Single-residue edits to a minibinder against flagellar basal body rod protein FlgB

The target was flagellar basal body rod protein FlgB from Verrucomicrobiota.

Target sequence: MTAVLDNLYSQENYLISKKLLDATHLRHEALSNNLANVETPGFKRRDLPENFSVELRRAVDRKDFRRVKALLPRSAEDRQAKPVRIDGNTVQLDEEMLAMNRNSLNYEYLTRAVGSSIKELNSAIKGRTS

Starting binder sequence: MTQEEAMRIAEKLMAGEEVEISEEEAKELHAVLDQLLEEKKIDPDVRQNIAIQLFLQQERQAQQ

Computed backbone of the complex, before any changes:
Amino acid sequence: MTAVLDNLYSQENYLISKKLLDATHLRHEALSNNLANVETPGFKRRDLPENFSVELRRAVDRKDFRRVKALLPRSAEDRQAKPVRIDGNTVQLDEEMLAMNRNSLNYEYLTRAVGSSIKELNSAIKGRTS
Amino acid sequence: MTQEEAMRIAEKLMAGEEVEISEEEAKELHAVLDQLLEEKKIDPDVRQNIAIQLFLQQERQAQQ
């Protein structure tokens, strides 16, 4: 029993996966709020900053798991977004819907991969011989 | 996408290399990786690591 739970590779994957799932949840909230404000004068779209993804990727590549734990996803104004409306609103409906779809697919793929790992762990714990 | 092609891509991803694949190719890759997992040709932790690496790559691309 202990060997599977002590597998450092599996613990690393769960840490990273949880961080990514937290990020996708936060991003979903930001994108949903953007959509709700597609006609709100002056509204500036929000998203996860690009530096979060870059720093997380770097920490993962370096196996710096203390850094992975420390990184916090946050929503911020997308300062690179260009206004689509004279009133300064930066929300583009088609782009927001595309981003939401991509975010949902990434969440789905990741949750299925996590679920498969949990299934294999549960089988090992239950003593698959029965 | 063949299982051999999927494994070549997966090996690059696990090595930390950026792989240029479209969203459709990523979808096919996930499907083939699930098949490889079902056939026990890869371990669940390997499958999860590949999903993580694809996520990180696509997340960066989506913000450009």

All structures and outcomes below were computed predictions, and none was confirmed by experiment.

Trial 1. Lys27→Leu, in binder helix 2, was predicted to be damaging relative to the starting design, the first incumbent. The lysine had only grazed target Tyr109, and the variant could not be placed reliably on the target. So marginal a contact did not explain the loss.

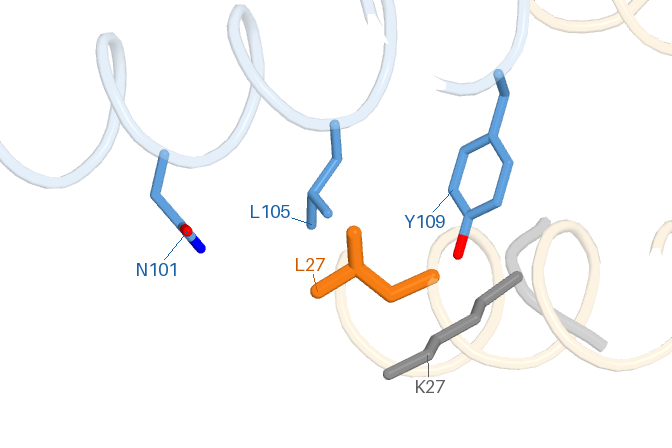
Binder edit Lys27→Leu near target Leu105 and Tyr109, with the old side chain in gray, the new one in orange and target residues in blue. Here and below, any dashes link polar atoms that lie close in one sampled model; the discussion ignores those that don't recur across predictions.

Trial 2. With Ala51→Trp in helix 3, predicted affinity decreased sharply. The alanine had lain just within reach of target Leu110 and Ala113, and no dependable binding mode emerged with tryptophan. The indole ring probably needed more room than this site offered.

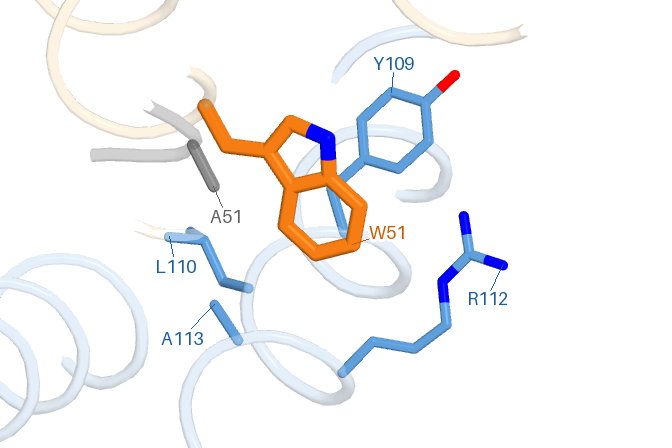
Binder edit Ala51→Trp beside target Tyr109, Leu110, Arg112 and Ala113.

Trial 3. Gln63→Ala, at the end of helix 3, was predicted to be tolerated, with essentially no change. Both side chains rested against target Glu50, suggesting that the amide contributed little. The incumbent kept its glutamine.

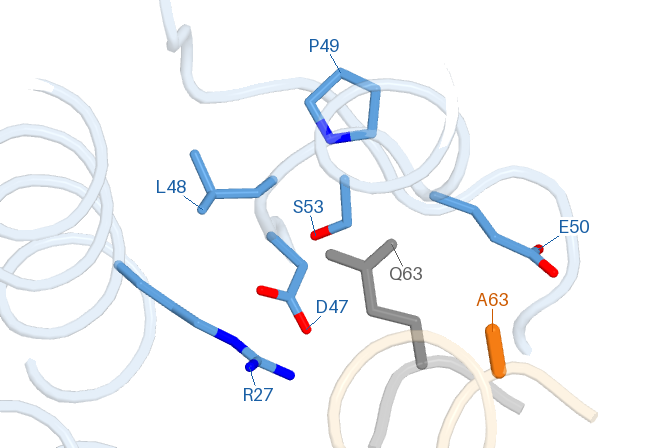
Binder edit Gln63→Ala with target Arg27, Glu50 and Ser53.

Trial 4. The Gln48→Lys variant, edited in helix 3, was predicted to bind more weakly. Glutamine had packed against target Asn13, Ala113 and Val114 and formed hydrogen bonds to Ser17, Ser117 and the Asn13 backbone. With lysine the binder's placement was uncertain, possibly because a charge was poorly accommodated among these uncharged residues.

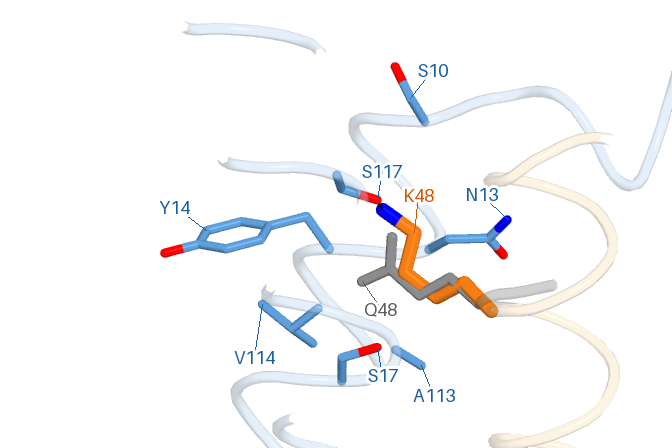
Binder edit Gln48→Lys among target Asn13, Ser17, Ala113, Val114 and Ser117.

Trial 5. Gln53→Ile, in helix 3, made the modelled interaction much weaker. The glutamine had brushed target Arg57, Val60 and Asp61, and the variant gave no trustworthy complex. A polar residue may have suited these partly charged surroundings better, but the contacts did not account for so large an effect.

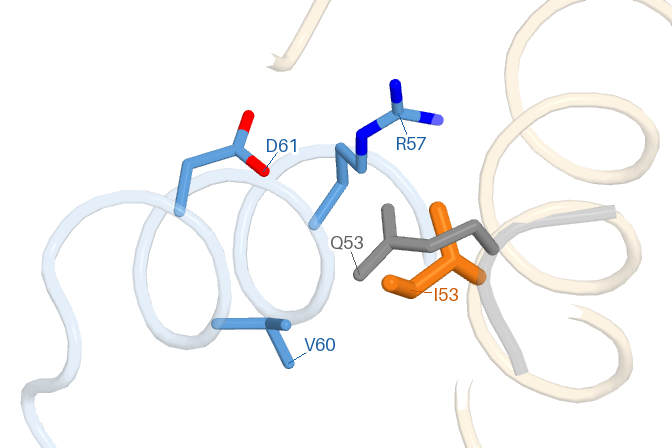
Binder edit Gln53→Ile, with the variant laid onto the earlier design's pose, near target Arg57, Val60 and Asp61.

Trial 6. With Gln48→Leu, predicted affinity increased. Leucine gave up the glutamine's hydrogen bonds but still packed against target Asn13, Ala113 and Val114 and added Tyr14, suggesting that the site preferred a hydrophobic occupant. Elsewhere, binder Asp34 gained a hydrogen bond to target Ser116, and binder Leu37 settled against target Ser116 and Glu120. Binder Leu56 lost some packing, and binder Glu59 lost its salt bridge to target Arg27. The variant became the incumbent.

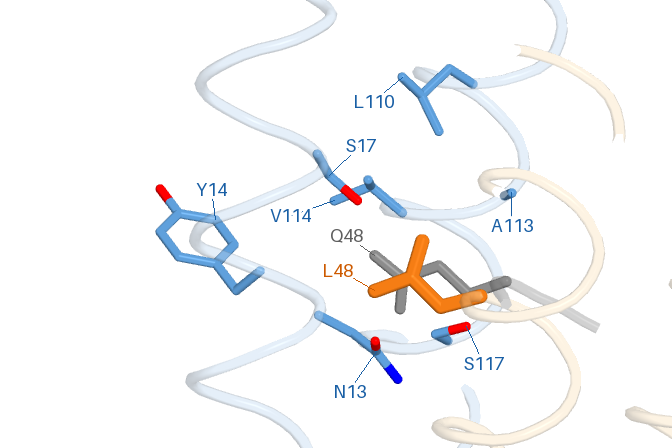
Binder edit Gln48→Leu among target Asn13, Tyr14, Ala113 and Val114.

Trial 7. His30→Tyr, in helix 2, was predicted to be damaging. The larger ring kept the contact with target Tyr109 and added Leu105. However, binder Asp34 switched from target Ser116 to Tyr109 and Arg112, and binder Leu37 left target Ser116 and Glu120. The local gain apparently came at the expense of packing farther along the helix.

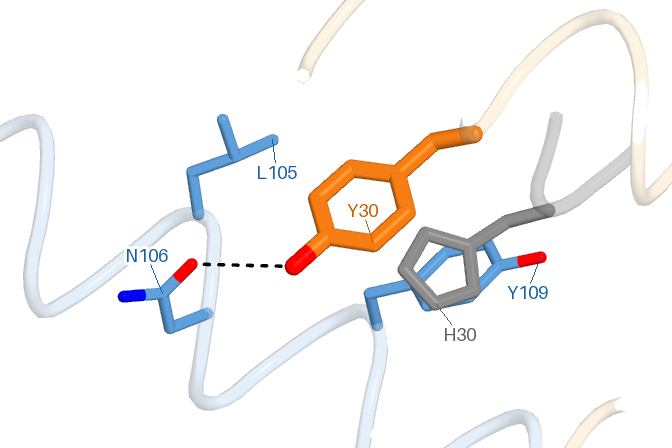
Binder edit His30→Tyr beside target Leu105, Asn106 and Tyr109.

Trial 8. After Asp45→Thr, early in helix 3, the modelled interaction got weaker. Aspartate had leaned on target Tyr9 and made both backbone and side-chain hydrogen bonds with Asn13, whereas threonine only skimmed target Ser10 and Asn13. Losing those bonds probably outweighed gains elsewhere, including the restored salt bridge between binder Glu59 and target Arg27.

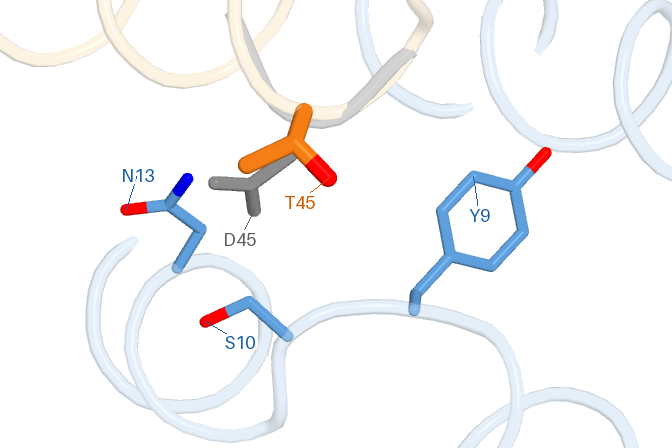
Binder edit Asp45→Thr with target Tyr9, Ser10 and Asn13.

Trial 9. Ala26→Arg, in helix 2, was predicted to be advantageous. Alanine had made no consistent target contact, while arginine reached far enough to lie against target Tyr109 and hydrogen-bond to Asn106, a combination that likely explained the gain. Binder Leu56 also met target Leu20 and binder Glu59 paired with target Arg27, although binder Asp45 left target Tyr9. The edit was carried forward alongside Leu48.

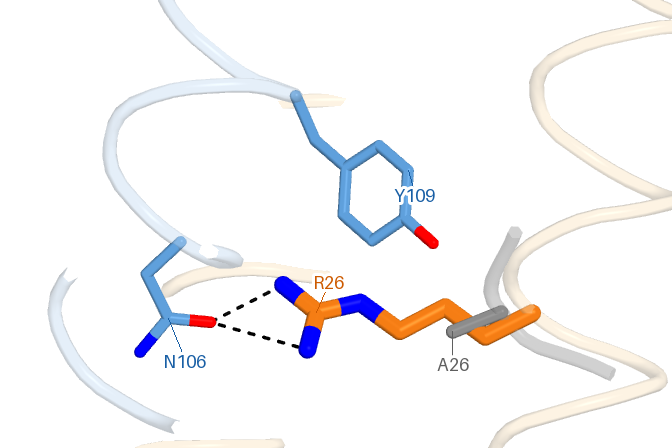
Binder edit Ala26→Arg beside target Asn106 and Tyr109.

Trial 10. The Arg26→Phe variant was predicted to bind far more weakly than the new incumbent. Phenylalanine still packed against target Tyr109 but could not hydrogen-bond to Asn106. Binder Leu37 also lost its packing, and binder Lys40 its salt bridge to target Glu120. Covering the tyrosine alone appeared insufficient.

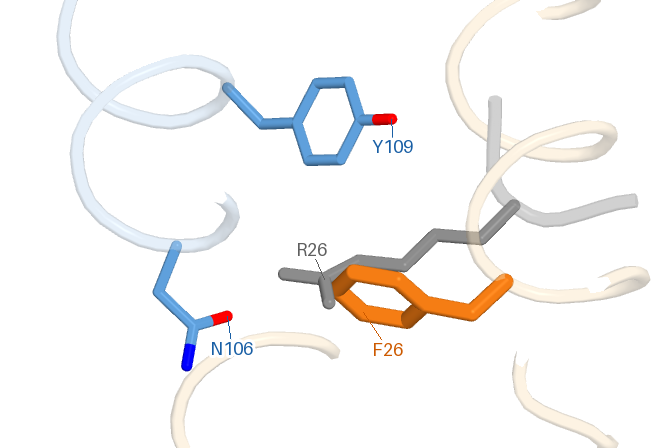
Binder edit Arg26→Phe beside target Asn106 and Tyr109.

Trial 11. Arg47→Leu, in helix 3, decreased predicted affinity greatly. Either residue packed against target Ala113, so the local contacts offered no explanation. Other contacts were rearranged: some formed, including a hydrogen bond from binder Gln58 to target Asn106, but binder Leu48 and Leu56 lost target Val114 and Leu20, respectively.

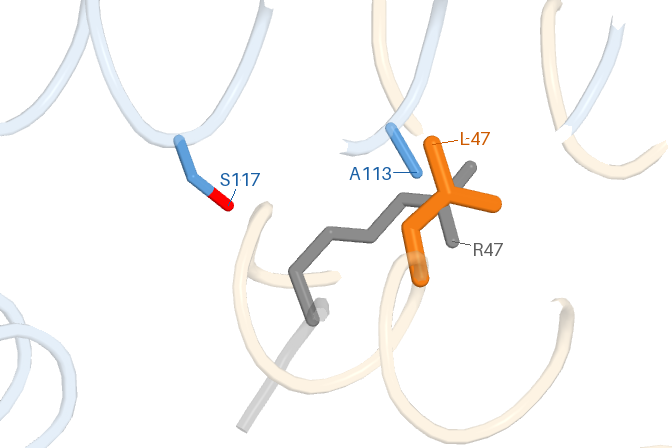
Binder edit Arg47→Leu near target Ala113 and Ser117.

Trial 12. Leu48→Trp left predicted affinity about the same. Tryptophan retained target Asn13 and Val114, exchanged Ala113 for Tyr14, Ser117, Ile118 and Leu121, and hydrogen-bonded to Ser17. The site thus seemed to accept a large hydrophobic group, but losses such as the bond from binder Asp45 to target Asn13 may have cancelled the extra packing. Leucine remained in the incumbent.

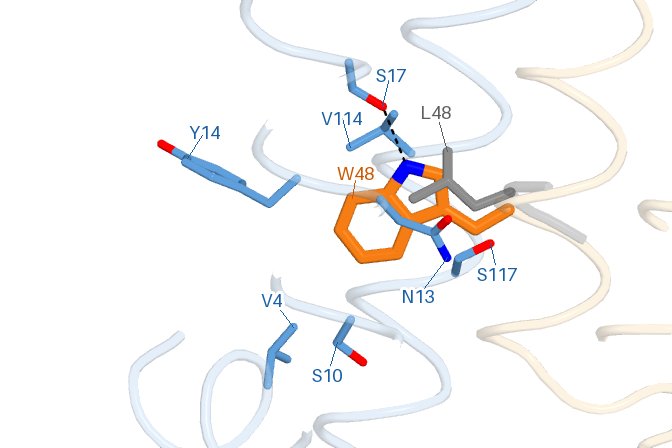
Binder edit Leu48→Trp among target Asn13, Tyr14, Ser17, Val114 and Ser117.

Trial 13. Asn49→Phe, in helix 3, was predicted to be severely damaging. Asparagine had made only glancing contact with target Asn13, while phenylalanine engaged target Val4 and Leu8. The binder shifted, with its Arg26 leaving target Tyr109 and its Leu37 leaving target Ser116 and Glu120. The new hydrophobic contact may have drawn helix 2 out of position.

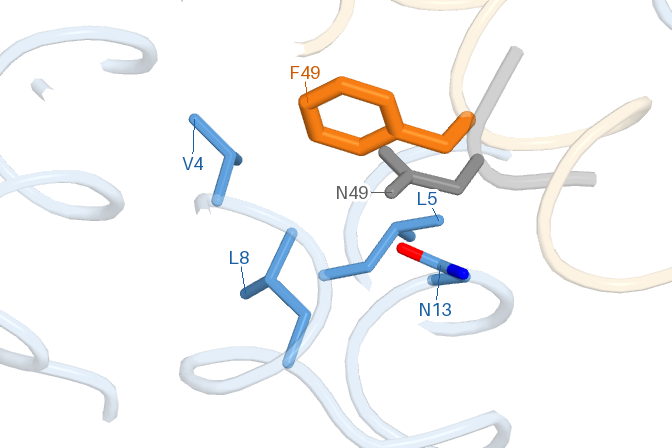
Binder edit Asn49→Phe with target Val4, Leu5, Leu8 and Asn13.

Trial 14. With Arg26→Lys, the modelled interaction got weaker. Lysine preserved the positive charge and the packing against target Tyr109, but not the hydrogen bond to Asn106. This pointed to the reach and bonding geometry of arginine's guanidinium group as more important than charge alone.

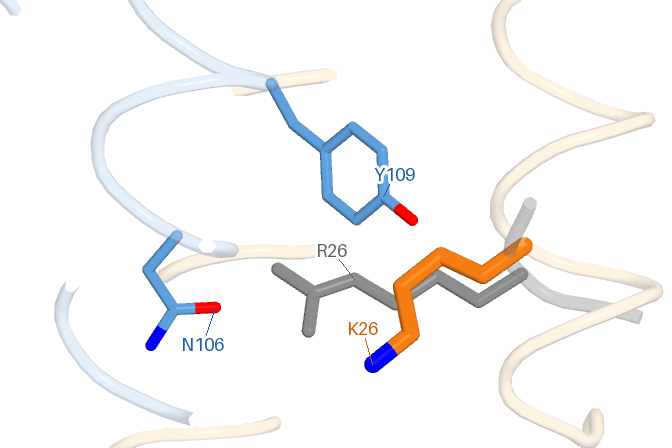
Binder edit Arg26→Lys beside target Asn106 and Tyr109.

Trial 15. Asp45→Glu decreased predicted affinity. The longer residue touched target Tyr9 and Ser10 and hydrogen-bonded to Ser117, but a backbone bond to Asn13 replaced the side-chain one. Binder Arg26 also lost both its partners, and binder Leu37 lost target Glu120. Together with the threonine result, this suggested that aspartate's short carboxylate best fitted target Asn13.

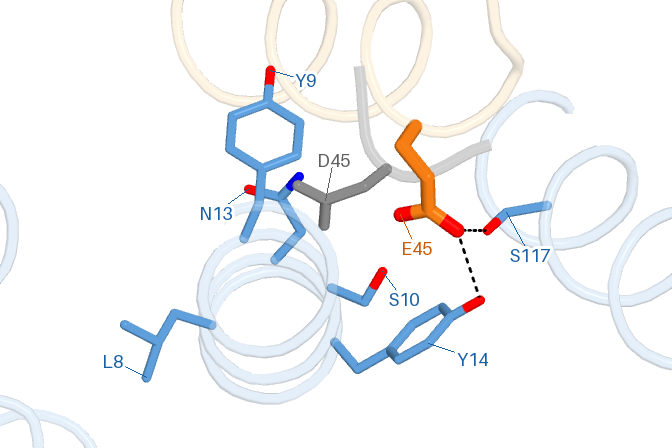
Binder edit Asp45→Glu with target Tyr9, Ser10, Asn13 and Ser117.

Trial 16. The Leu37→Glu variant, edited in helix 2, was predicted to bind much more weakly. Leucine had rested on target Ser116 and Glu120, and with glutamate no reliable arrangement was found. Replacing nonpolar packing with a negative charge beside target Glu120 probably introduced repulsion.

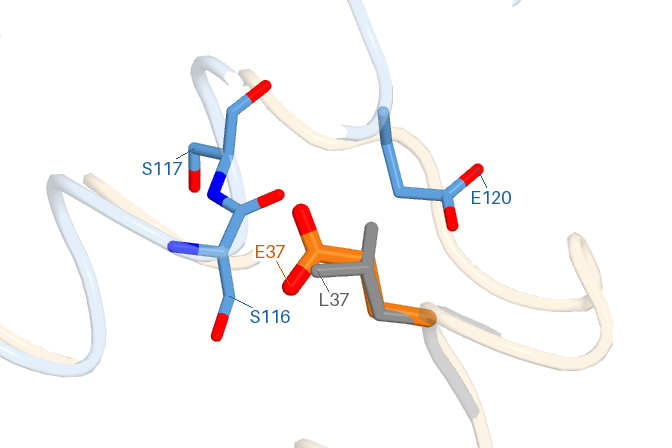
Binder edit Leu37→Glu, with the variant laid onto the earlier design's pose, near target Ser116, Ser117 and Glu120.

Trial 17. Ala31→Asp, in helix 2, made the modelled interaction stronger. Alanine had scarcely reached target Arg112, whereas aspartate formed a salt bridge with it, and binder His30 gained a backbone hydrogen bond with the same arginine. Matching this positive charge plausibly secured helix 2. The edit joined Arg26 and Leu48 in the incumbent.

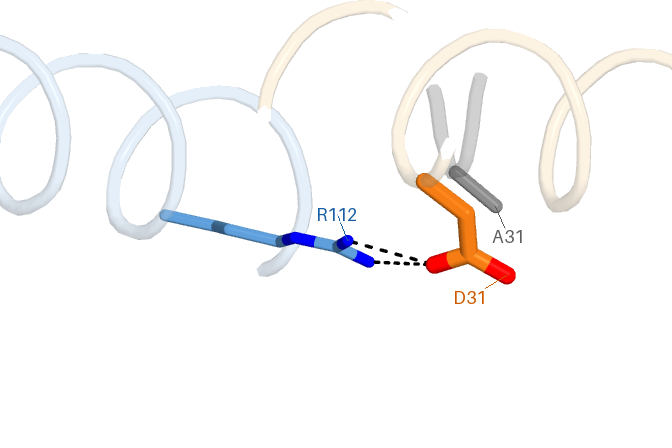
Binder edit Ala31→Asp beside target Arg112.

Trial 18. Leu37→Asp was predicted to be strongly damaging. Instead of packing against target Ser116 and Glu120, the new residue paired with target Arg57 in a displaced complex. Binder Arg26, His30 and Asp34 lost their hydrogen bonds to target Asn106, Arg112 and Ser116, respectively. As with glutamate, an acid seemed incompatible with the site next to target Glu120.

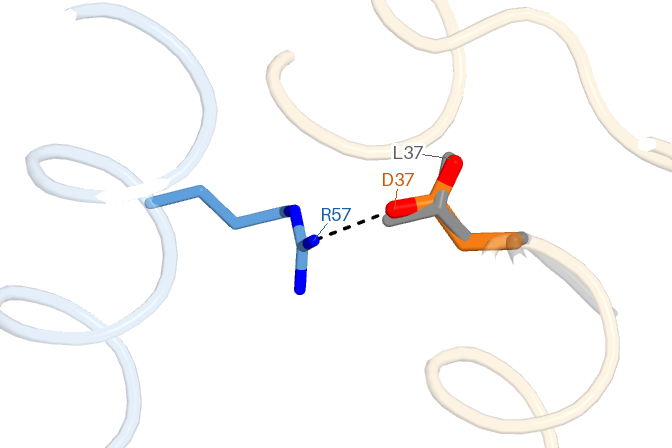
Binder edit Leu37→Asp, with the old binder laid onto the new pose, near target Arg57.

Trial 19. With Arg26→Ala, which restored the starting residue, predicted affinity decreased. The position lost its hold on target Asn106 and Tyr109. New packing of binder Lys27 against target Tyr109, and of binder Ile52 against target Leu20, apparently did not compensate, and the incumbent kept its arginine.

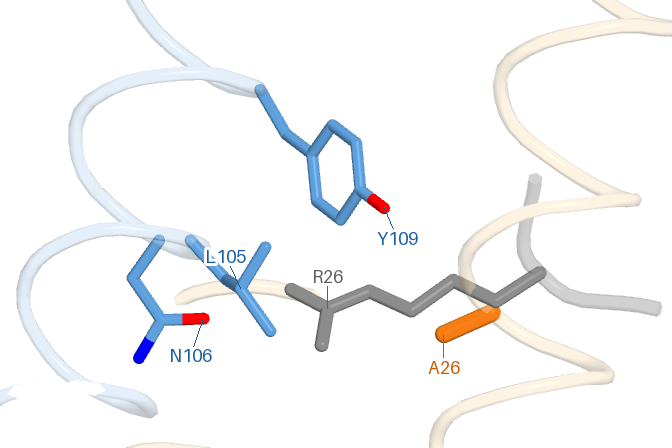
Binder edit Arg26→Ala near target Leu105, Asn106 and Tyr109.

The best design overall was that of trial 17, carrying Ala26→Arg, Ala31→Asp and Gln48→Leu. It was predicted to bind far more tightly than the starting design, and its interface was modelled with confidence.

Final binder sequence: MTQEEAMRIAEKLMAGEEVEISEEERKELHDVLDQLLEEKKIDPDVRLNIAIQLFLQQERQAQQ

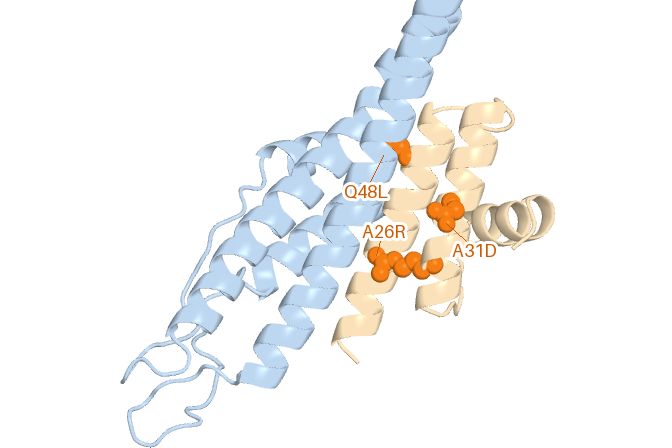
The whole final complex, with the target in pale blue, the binder in pale orange and the side chains that differ from the start as orange spheres.

On binder helix 2, the predictions favored arginine at position 26 to span target Asn106 and Tyr109, histidine over tyrosine at 30, aspartate at 31 to pair with target Arg112, and nonpolar leucine at 37 against target Ser116 and Glu120. On helix 3, they favored aspartate at 45 to bond with target Asn13, and a hydrophobic residue at 48 against target Asn13 and Val114, where leucine did as well as tryptophan. Binder Pro44, Ile52, Phe55 and Leu56 supplied further packing, and Asp34, Lys40 and Glu59 polar contacts, although no edit tested them.

The predictions disfavored acids at binder position 37, lysine at 48, bulky aromatics at 49 and 51, and aliphatic replacements for Lys27, Arg47 or Gln53. Added local contacts generally did not increase predicted affinity when helix 2 lost its packing against target Ser116 and Glu120.